Substitutions in a minibinder against a bacterial YdhG-like protein

The binder covers a surface of strands and loops on a bacterial YdhG-like domain-containing protein. The strands present tyrosines and a tryptophan, while the surrounding loops offer serines, glycines and basic side chains.

Target sequence: MGKLAEIKTKETDASIEDFINSVASEQKQKDSFTLIQLMQKLTMDNPKIWGTSIIGFGKLRYKSPSSGREVDWFKIGFSPRKANLTIYLCGDVKAQASSLEKLGKHKTGGGCIYINKLSDIDIKVLEEMLTTALSTKQ

Starting binder, a helical protein of 87 residues: GLPTPDELLELYKKDLPEAYVKLAEMALNGEKLTKEQAEEFQAFIPSPNFAFMDALLDDEELEVIDEYLTKFGDMTAEQLAEYLENQ

The two are predicted to dock like this:
Amino acid sequence: MGKLAEIKTKETDASIEDFINSVASEQKQKDSFTLIQLMQKLTMDNPKIWGTSIIGFGKLRYKSPSSGREVDWFKIGFSPRKANLTIYLCGDVKAQASSLEKLGKHKTGGGCIYINKLSDIDIKVLEEMLTTALSTKQ
Amino acid sequence: GLPTPDELLELYKKDLPEAYVKLAEMALNGEKLTKEQAEEFQAFIPSPNFAFMDALLDDEELEVIDEYLTKFGDMTAEQLAEYLENQ
């Protein structure tokens, strides 16, 4: 295997409002605007669409630990997926185990928290977790 | 074809996520994974390499991985293998 995978998720200038309006679920539209307000407050950065469906805040260089490849990435973000609402902490989510116990209904994987809707969780706990994740980034 | 454990390991060393997407599709379709495949995937989920993989996937592939994690992400490899065995 000599070929490296293509970097497929990149920052775009696509309209945030147009994207959110295209999301079929009104609950996810409402939750998306709440998450934008929260993440914009925490990062002091404007939202950007990454790929076609991820709303990211901030910018950094993210390095593969195994290959040393670097990509542009966002500091935190979210995506209103069909199956759930994906929240990107972009870091070691399991290191915040005590906060996860207090968060409410969720699942985790990689640097992400997966929830059905914001009303299933304590948004102040989520804010704390996002703040902690940001404190480890430049 | 279906990736073997050795094929998965080689792909992850080069940040080539296609085998993971395929494996997630298999599990979502109820196809039996070997114990080794389940162990490899479930061990990969918490790793920093898994987080980097998100940059290498398009939105359709991200949706597949997200659905997999929603359904299987909290299972141990043994629980996943048993679940798929009973499909």

All structures and outcomes here come from computational prediction, not measurement, and real binding may differ. Each round modifies the baseline, the best design so far, and substitutions are carried forward only where stated.

Round 1 changes aspartate 66 to tyrosine in the binder's fifth helix, where the aspartate rests against target Arg81 and hydrogen-bonds to target Thr86. The substitution is predicted to be harmless. The tyrosine lies against target Tyr114 instead, and this aromatic contact may offset the lost polar ones.

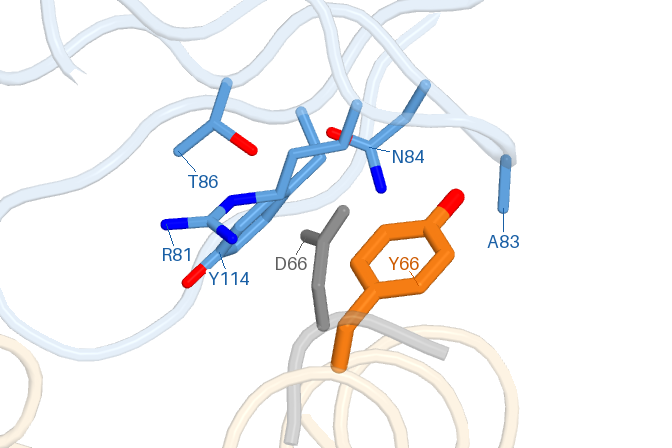
Aspartate 66 (gray) to tyrosine (orange), with target residues including Arg81, Thr86 and Tyr114 in blue. Here and below, any dashes link polar atoms that lie close in one sampled model; the description keeps to bonds found in a majority of the models.

Round 2 changes lysine 14 to tyrosine in the first helix and aspartate 74 to leucine in a loop. The lysine grazes target Leu4, and the aspartate lies against target Lys107. The variant is predicted to bind worse and cannot be placed reliably on the target. Losing an acid beside Lys107 may contribute, but the two effects cannot be separated.

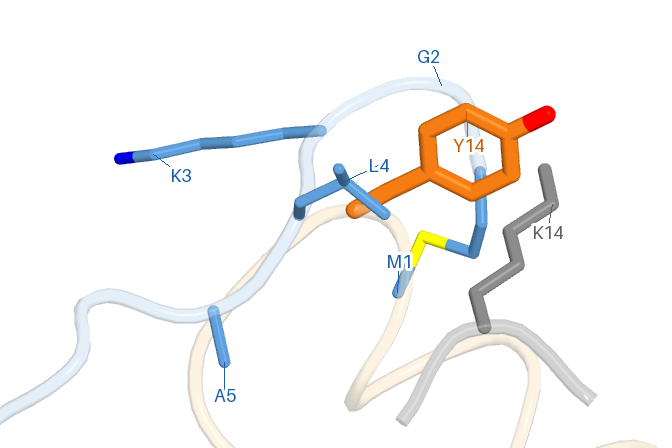
Lysine 14 to tyrosine, overlaid on the baseline pose, with target Met1 to Ala5.

Round 3 changes aspartate 58 to asparagine in a loop and glutamate 63 to valine in the fifth helix. The aspartate contacts target Lys8, while the glutamate contacts target Arg81 and hydrogen-bonds to the backbone of target Lys82. Predicted binding is about the same. Asn58 only brushes Lys8 and Val63 finds no lasting partner, suggesting that neither acid is essential.

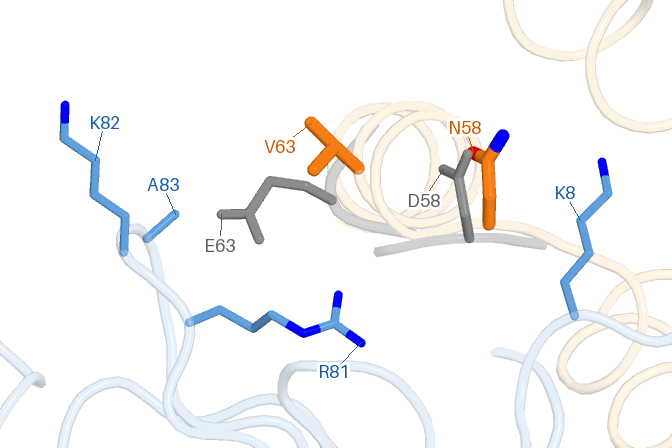
Aspartate 58 to asparagine and glutamate 63 to valine, with target Lys8, Arg81 and Lys82.

Round 4 changes aspartate 59 to tyrosine and glutamate 61 to tyrosine, both in the fifth helix. The aspartate hydrogen-bonds to target Thr52, and the glutamate forms a salt bridge with target Lys8. The pair is predicted to be harmful, leaving the binder's position uncertain. Lost charge or added bulk at either site could be responsible.

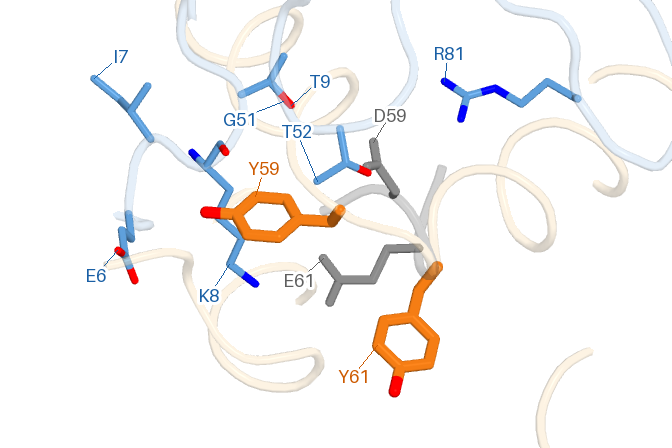
Aspartate 59 and glutamate 61 to tyrosine, overlaid on the baseline pose, with target Lys8 and Thr52.

Round 5 changes leucine 62 to alanine, shortening a fifth-helix side chain that leans on target Arg81. The predicted effect is neutral. Alanine scarcely reaches the arginine, so the leucine's hydrophobic bulk appears to add little.

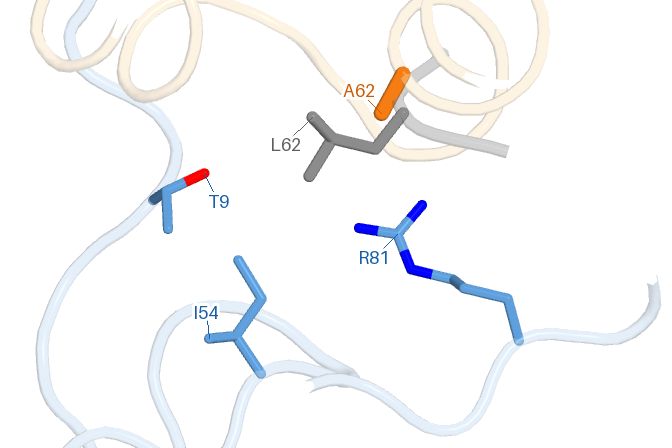
Leucine 62 to alanine, with target Thr9, Ile54 and Arg81.

Round 6 changes tyrosine 12 to alanine at a first-helix position with no consistent target contact. This is predicted to be harmless. The alanine also stays clear of the target, and the ring seems dispensable.

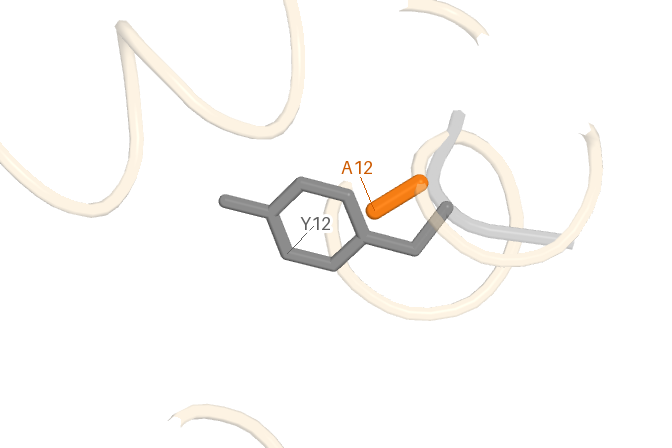
Tyrosine 12 to alanine, with no target residue near enough to show.

Round 7 changes aspartate 54 to histidine in the fourth helix, where it sits against target Trp73. Predicted binding is essentially unchanged. Histidine keeps that contact, which apparently needs no negative charge in this pose.

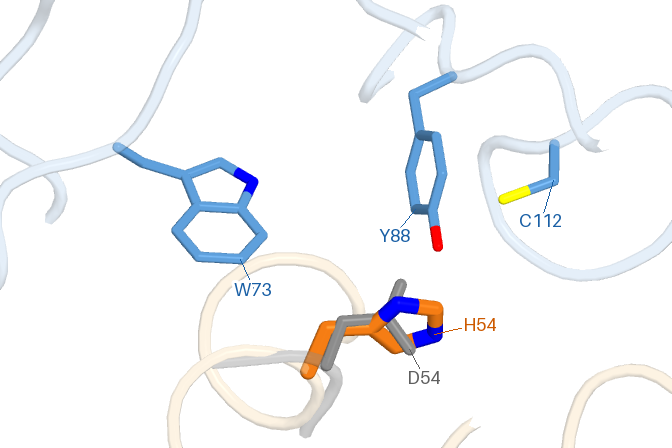
Aspartate 54 to histidine, with target Trp73, Tyr88 and Cys112.

Round 8 changes phenylalanine 52 to aspartate. This fourth-helix ring contacts target Tyr62, Ser64, Arg69 and Val71. The variant is predicted to bind about as well as the baseline. The aspartate makes only glancing contacts, but binder Asp15 gains a salt bridge with target Arg69, which may compensate.

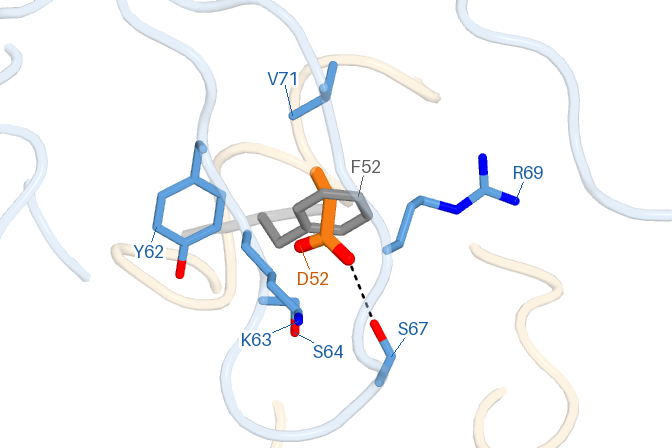
Phenylalanine 52 to aspartate, with target Tyr62, Ser64, Arg69 and Val71.

Round 9 changes proline 46 to asparagine in the third helix, where the proline has no stable contact with the target. The substitution is predicted to be helpful and enters the baseline. Asparagine lightly touches target Lys94, Gly109 and Gly110. Such faint contacts explain little, and the benefit may come from relieving proline's constraint on the helix.

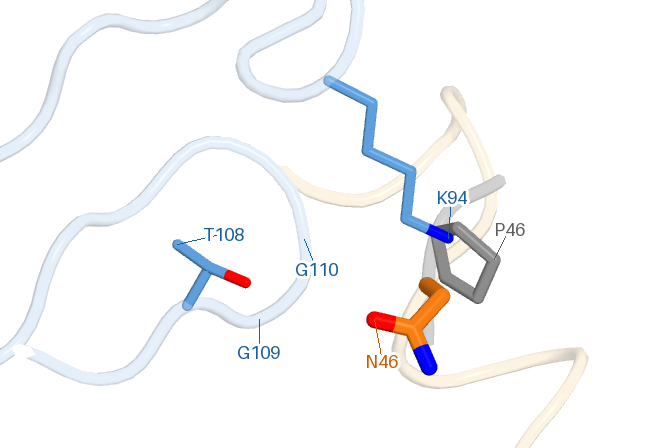
Proline 46 to asparagine, with target Lys94, Gly109 and Gly110.

Round 10 changes threonine 70 to lysine in the fifth helix. The threonine hydrogen-bonds to target Asn84 and, through its backbone, to target Lys107. Predicted binding holds level. The lysine bonds to the backbone of target Ala83 and rests against Lys107, plausibly an even exchange.

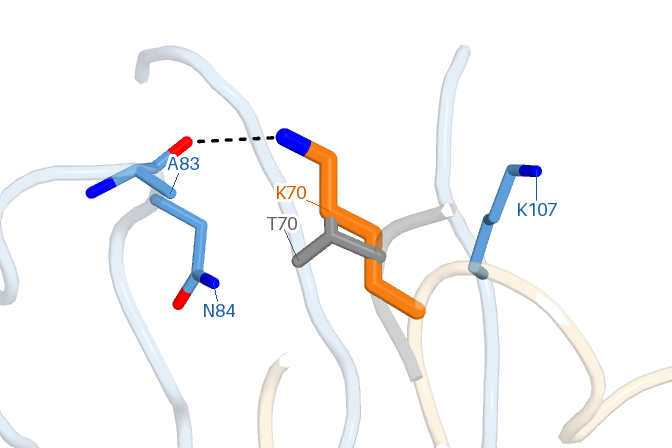
Threonine 70 to lysine, with target Ala83, Asn84 and Lys107.

Round 11 changes leucine 56 to glutamine at the end of the fourth helix, where the leucine contacts target Ala5 and Ile7. The variant is predicted to bind better and becomes the baseline. Glutamine hydrogen-bonds to the backbone of target Lys8 and Thr9, and the binder repositions, bringing its Lys14 against target Gly2 and Ala5. An amide probably suits this loop because it can satisfy exposed backbone groups, which leucine cannot.

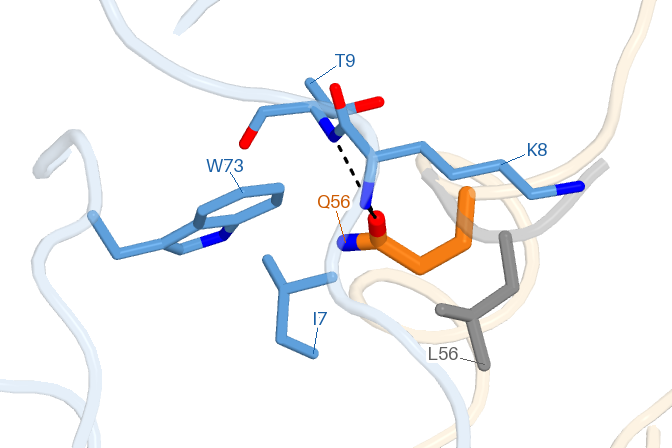
Leucine 56 to glutamine, with the earlier binder overlaid on the new pose beside target Ile7, Lys8 and Thr9.

Round 12 changes lysine 13 to histidine in the first helix, where the lysine skims target Leu4, Ser66 and Ser67. This is predicted to be very harmful. Histidine makes no lasting contact, the binder moves, and its Lys14 and Asp15 lose contacts with target Gly2, Ala5 and Ser64. The lysine may help position these neighbors, although its own contacts do not explain so large an effect.

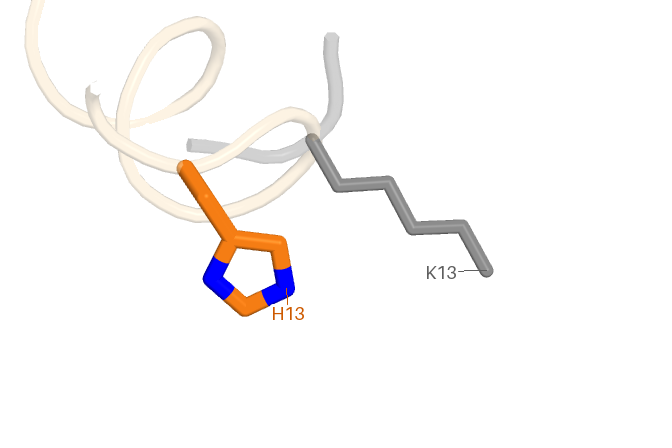
Lysine 13 to histidine, with the earlier binder overlaid on the new pose and no target residue in range.

Round 13 changes phenylalanine 52 to isoleucine and aspartate 66 to tyrosine. The phenylalanine now sits among target Ile7, Tyr62, Val71 and Trp73, while the aspartate pairs with target Arg81, touches Ala83 and hydrogen-bonds to Asn84. The variant is predicted to bind worse. Isoleucine retains only Tyr62 and Trp73, and the tyrosine gives up the salt bridge for target Tyr114. Either loss could matter, since round 1 tests Tyr66 alone only in the earlier pose.

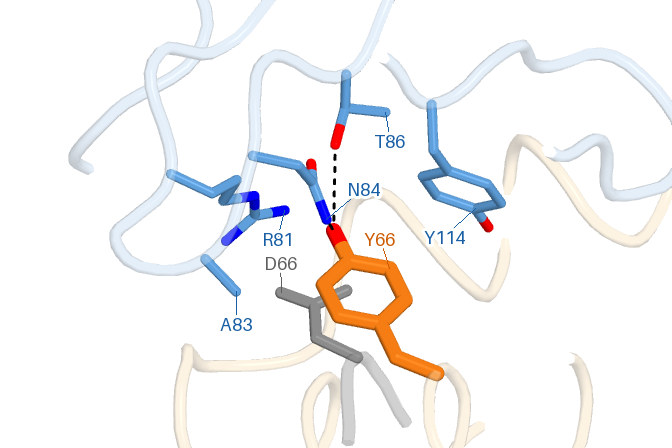
Aspartate 66 to tyrosine, with target Arg81, Asn84 and Tyr114.

Round 14 changes phenylalanine 52 to glutamate within that same hydrophobic cluster. Predicted binding is far worse. Glutamate hydrogen-bonds to target Ser64 and Ser67 and pairs with target Arg69, while the binder shifts and its Asp15 loses the bond to Ser64. Given the tolerance of aspartate in round 8, the ring probably matters more once it lies against target Ile7 and Trp73, and the longer acid may also compete with Asp15.

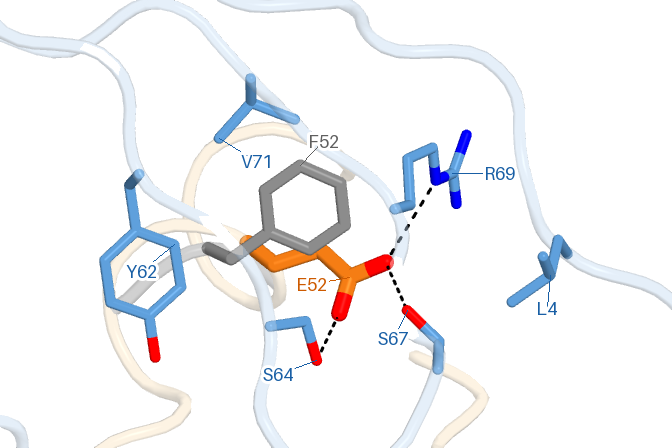
Phenylalanine 52 to glutamate, with the earlier binder overlaid on the new pose beside target Tyr62, Ser64, Ser67 and Arg69.

Round 15 changes aspartate 15 to isoleucine. This loop residue hydrogen-bonds to target Ser64, Ser66 and Ser67 and forms a salt bridge with target Arg69. The substitution is predicted to be very harmful, and no dependable complex emerges. Isoleucine's side chain can neither accept hydrogen bonds nor balance the arginine's charge, so an anchor is probably lost.

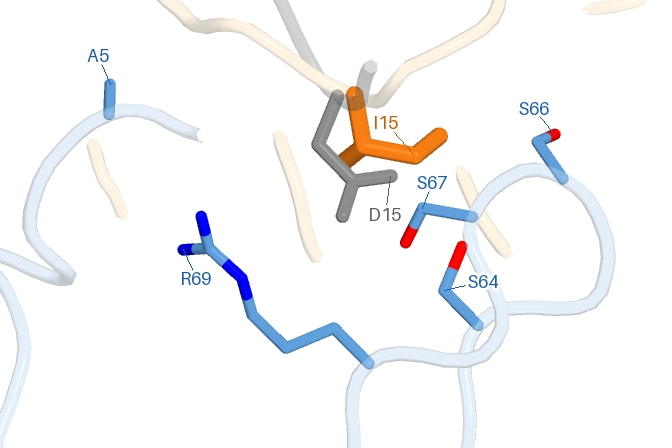
Aspartate 15 to isoleucine, with target Ser64, Ser66, Ser67 and Arg69.

Round 16 changes leucine 62 to asparagine, where the leucine still leans on target Arg81. This is predicted to be helpful and is carried forward. Asparagine keeps the contact, and the backbones of binder Asp54 and Leu57 gain hydrogen bonds to Arg81, although Asp54 loses its salt bridge there. Since alanine gives no gain on the earlier baseline, a polar neighbor for the arginine may matter more than simply removing leucine.

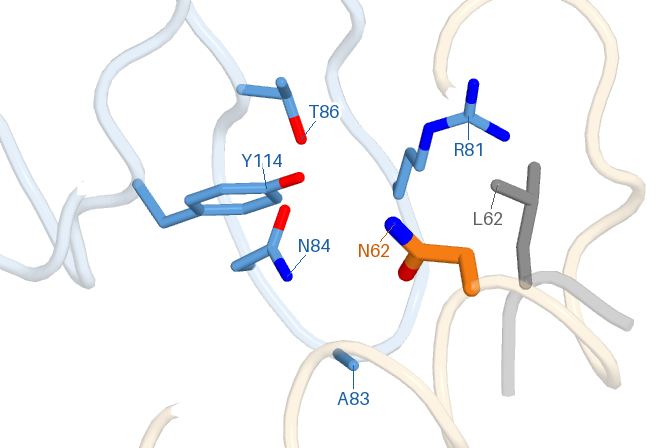
Leucine 62 to asparagine, with target Arg81, Asn84 and Tyr114.

Round 17 changes glutamate 63 to tyrosine, where the glutamate now just reaches target Ala83. The predicted effect is neutral. The ring settles against target Lys82 and Ala83, but as with valine in round 3, the side chain's identity seems to matter little.

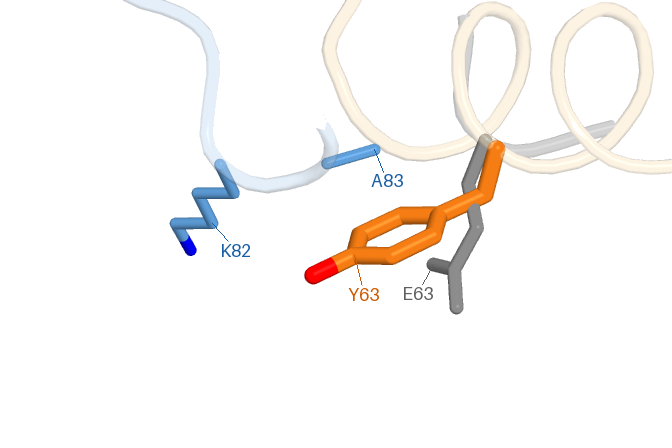
Glutamate 63 to tyrosine, with target Lys82 and Ala83.

Round 18 changes tyrosine 12 to alanine and asparagine 46 to isoleucine. The tyrosine grazes target Ser66, and the asparagine contacts and hydrogen-bonds to target Lys94. The variant is predicted to bind better and becomes the baseline. Ala12 has no regular partner, Ile46 lies against Lys94, and binder Gln56 gains a hydrogen bond to target Thr9, while binder Asp15 releases target Ser66 and Arg69. Isoleucine may suit the lysine's hydrocarbon stem. The neutral round 6 also points toward position 46, but its baseline differs, so Ala12 may contribute.

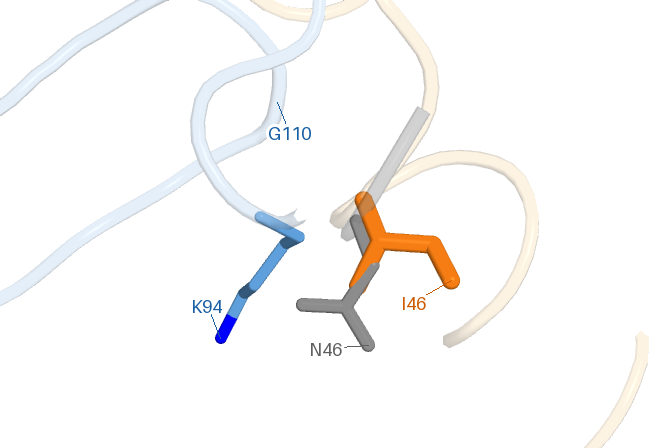
Asparagine 46 to isoleucine, with target Lys94 and Gly110.

Round 19 changes leucine 57 to tyrosine in the loop between the fourth and fifth helices, where the leucine's backbone hydrogen-bonds to target Arg81. The variant is predicted to bind far worse and has no well-defined placement. A backbone contact does not explain this sensitivity, though the larger ring might distort the loop.

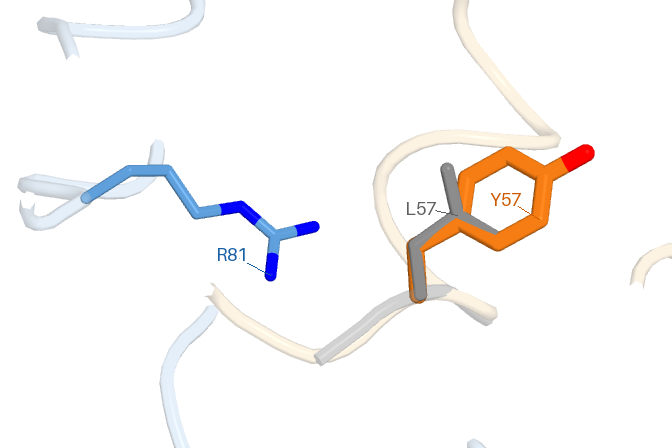
Leucine 57 to tyrosine, overlaid on the baseline pose, with target Arg81.

The best design overall is that of round 18, combining tyrosine 12 to alanine, proline 46 to isoleucine, leucine 56 to glutamine and leucine 62 to asparagine. It is predicted to bind far better than the start, with a confidently modelled interface.

Final binder: GLPTPDELLELAKKDLPEAYVKLAEMALNGEKLTKEQAEEFQAFIISPNFAFMDAQLDDEENEVIDEYLTKFGDMTAEQLAEYLENQ

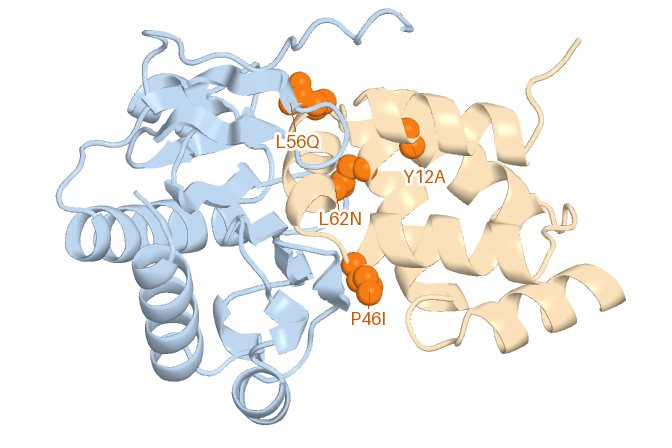
The final complex, with the target pale blue, the binder pale orange and side chains that differ from the start as orange spheres.

Against this target, the predictions favor an aromatic center surrounded by polar contacts. In the binder's fourth helix, Phe52 fits among target Ile7, Tyr62, Val71 and Trp73, and Gln56 offers an amide to the backbone of target Lys8 and Thr9. Around them, the favored binder residues are an aspartate at 15 for target Ser64 and Ser67, a small amide at 62 beside target Arg81, and isoleucine in place of proline at 46 against target Lys94. Binder Phe50 also covers target Gly109, Gly110, Cys112 and Tyr114, though it is never varied. Binder Asp54 bonds to target Tyr88 and Tyr114, and binder Asp66 to target Asn84 and Lys107, but both tolerate replacement in the starting design.

The predictions weigh most heavily against isoleucine at binder position 15, histidine at 13, tyrosine at 57 and glutamate at 52. Paired substitutions at 14 and 74, 59 and 61, or 52 and 66 are also disfavored, and each trades at least one acid for a bulkier uncharged residue. Positions 12 and 63 appear permissive, although tolerance seen in one pose may not survive a shift to another.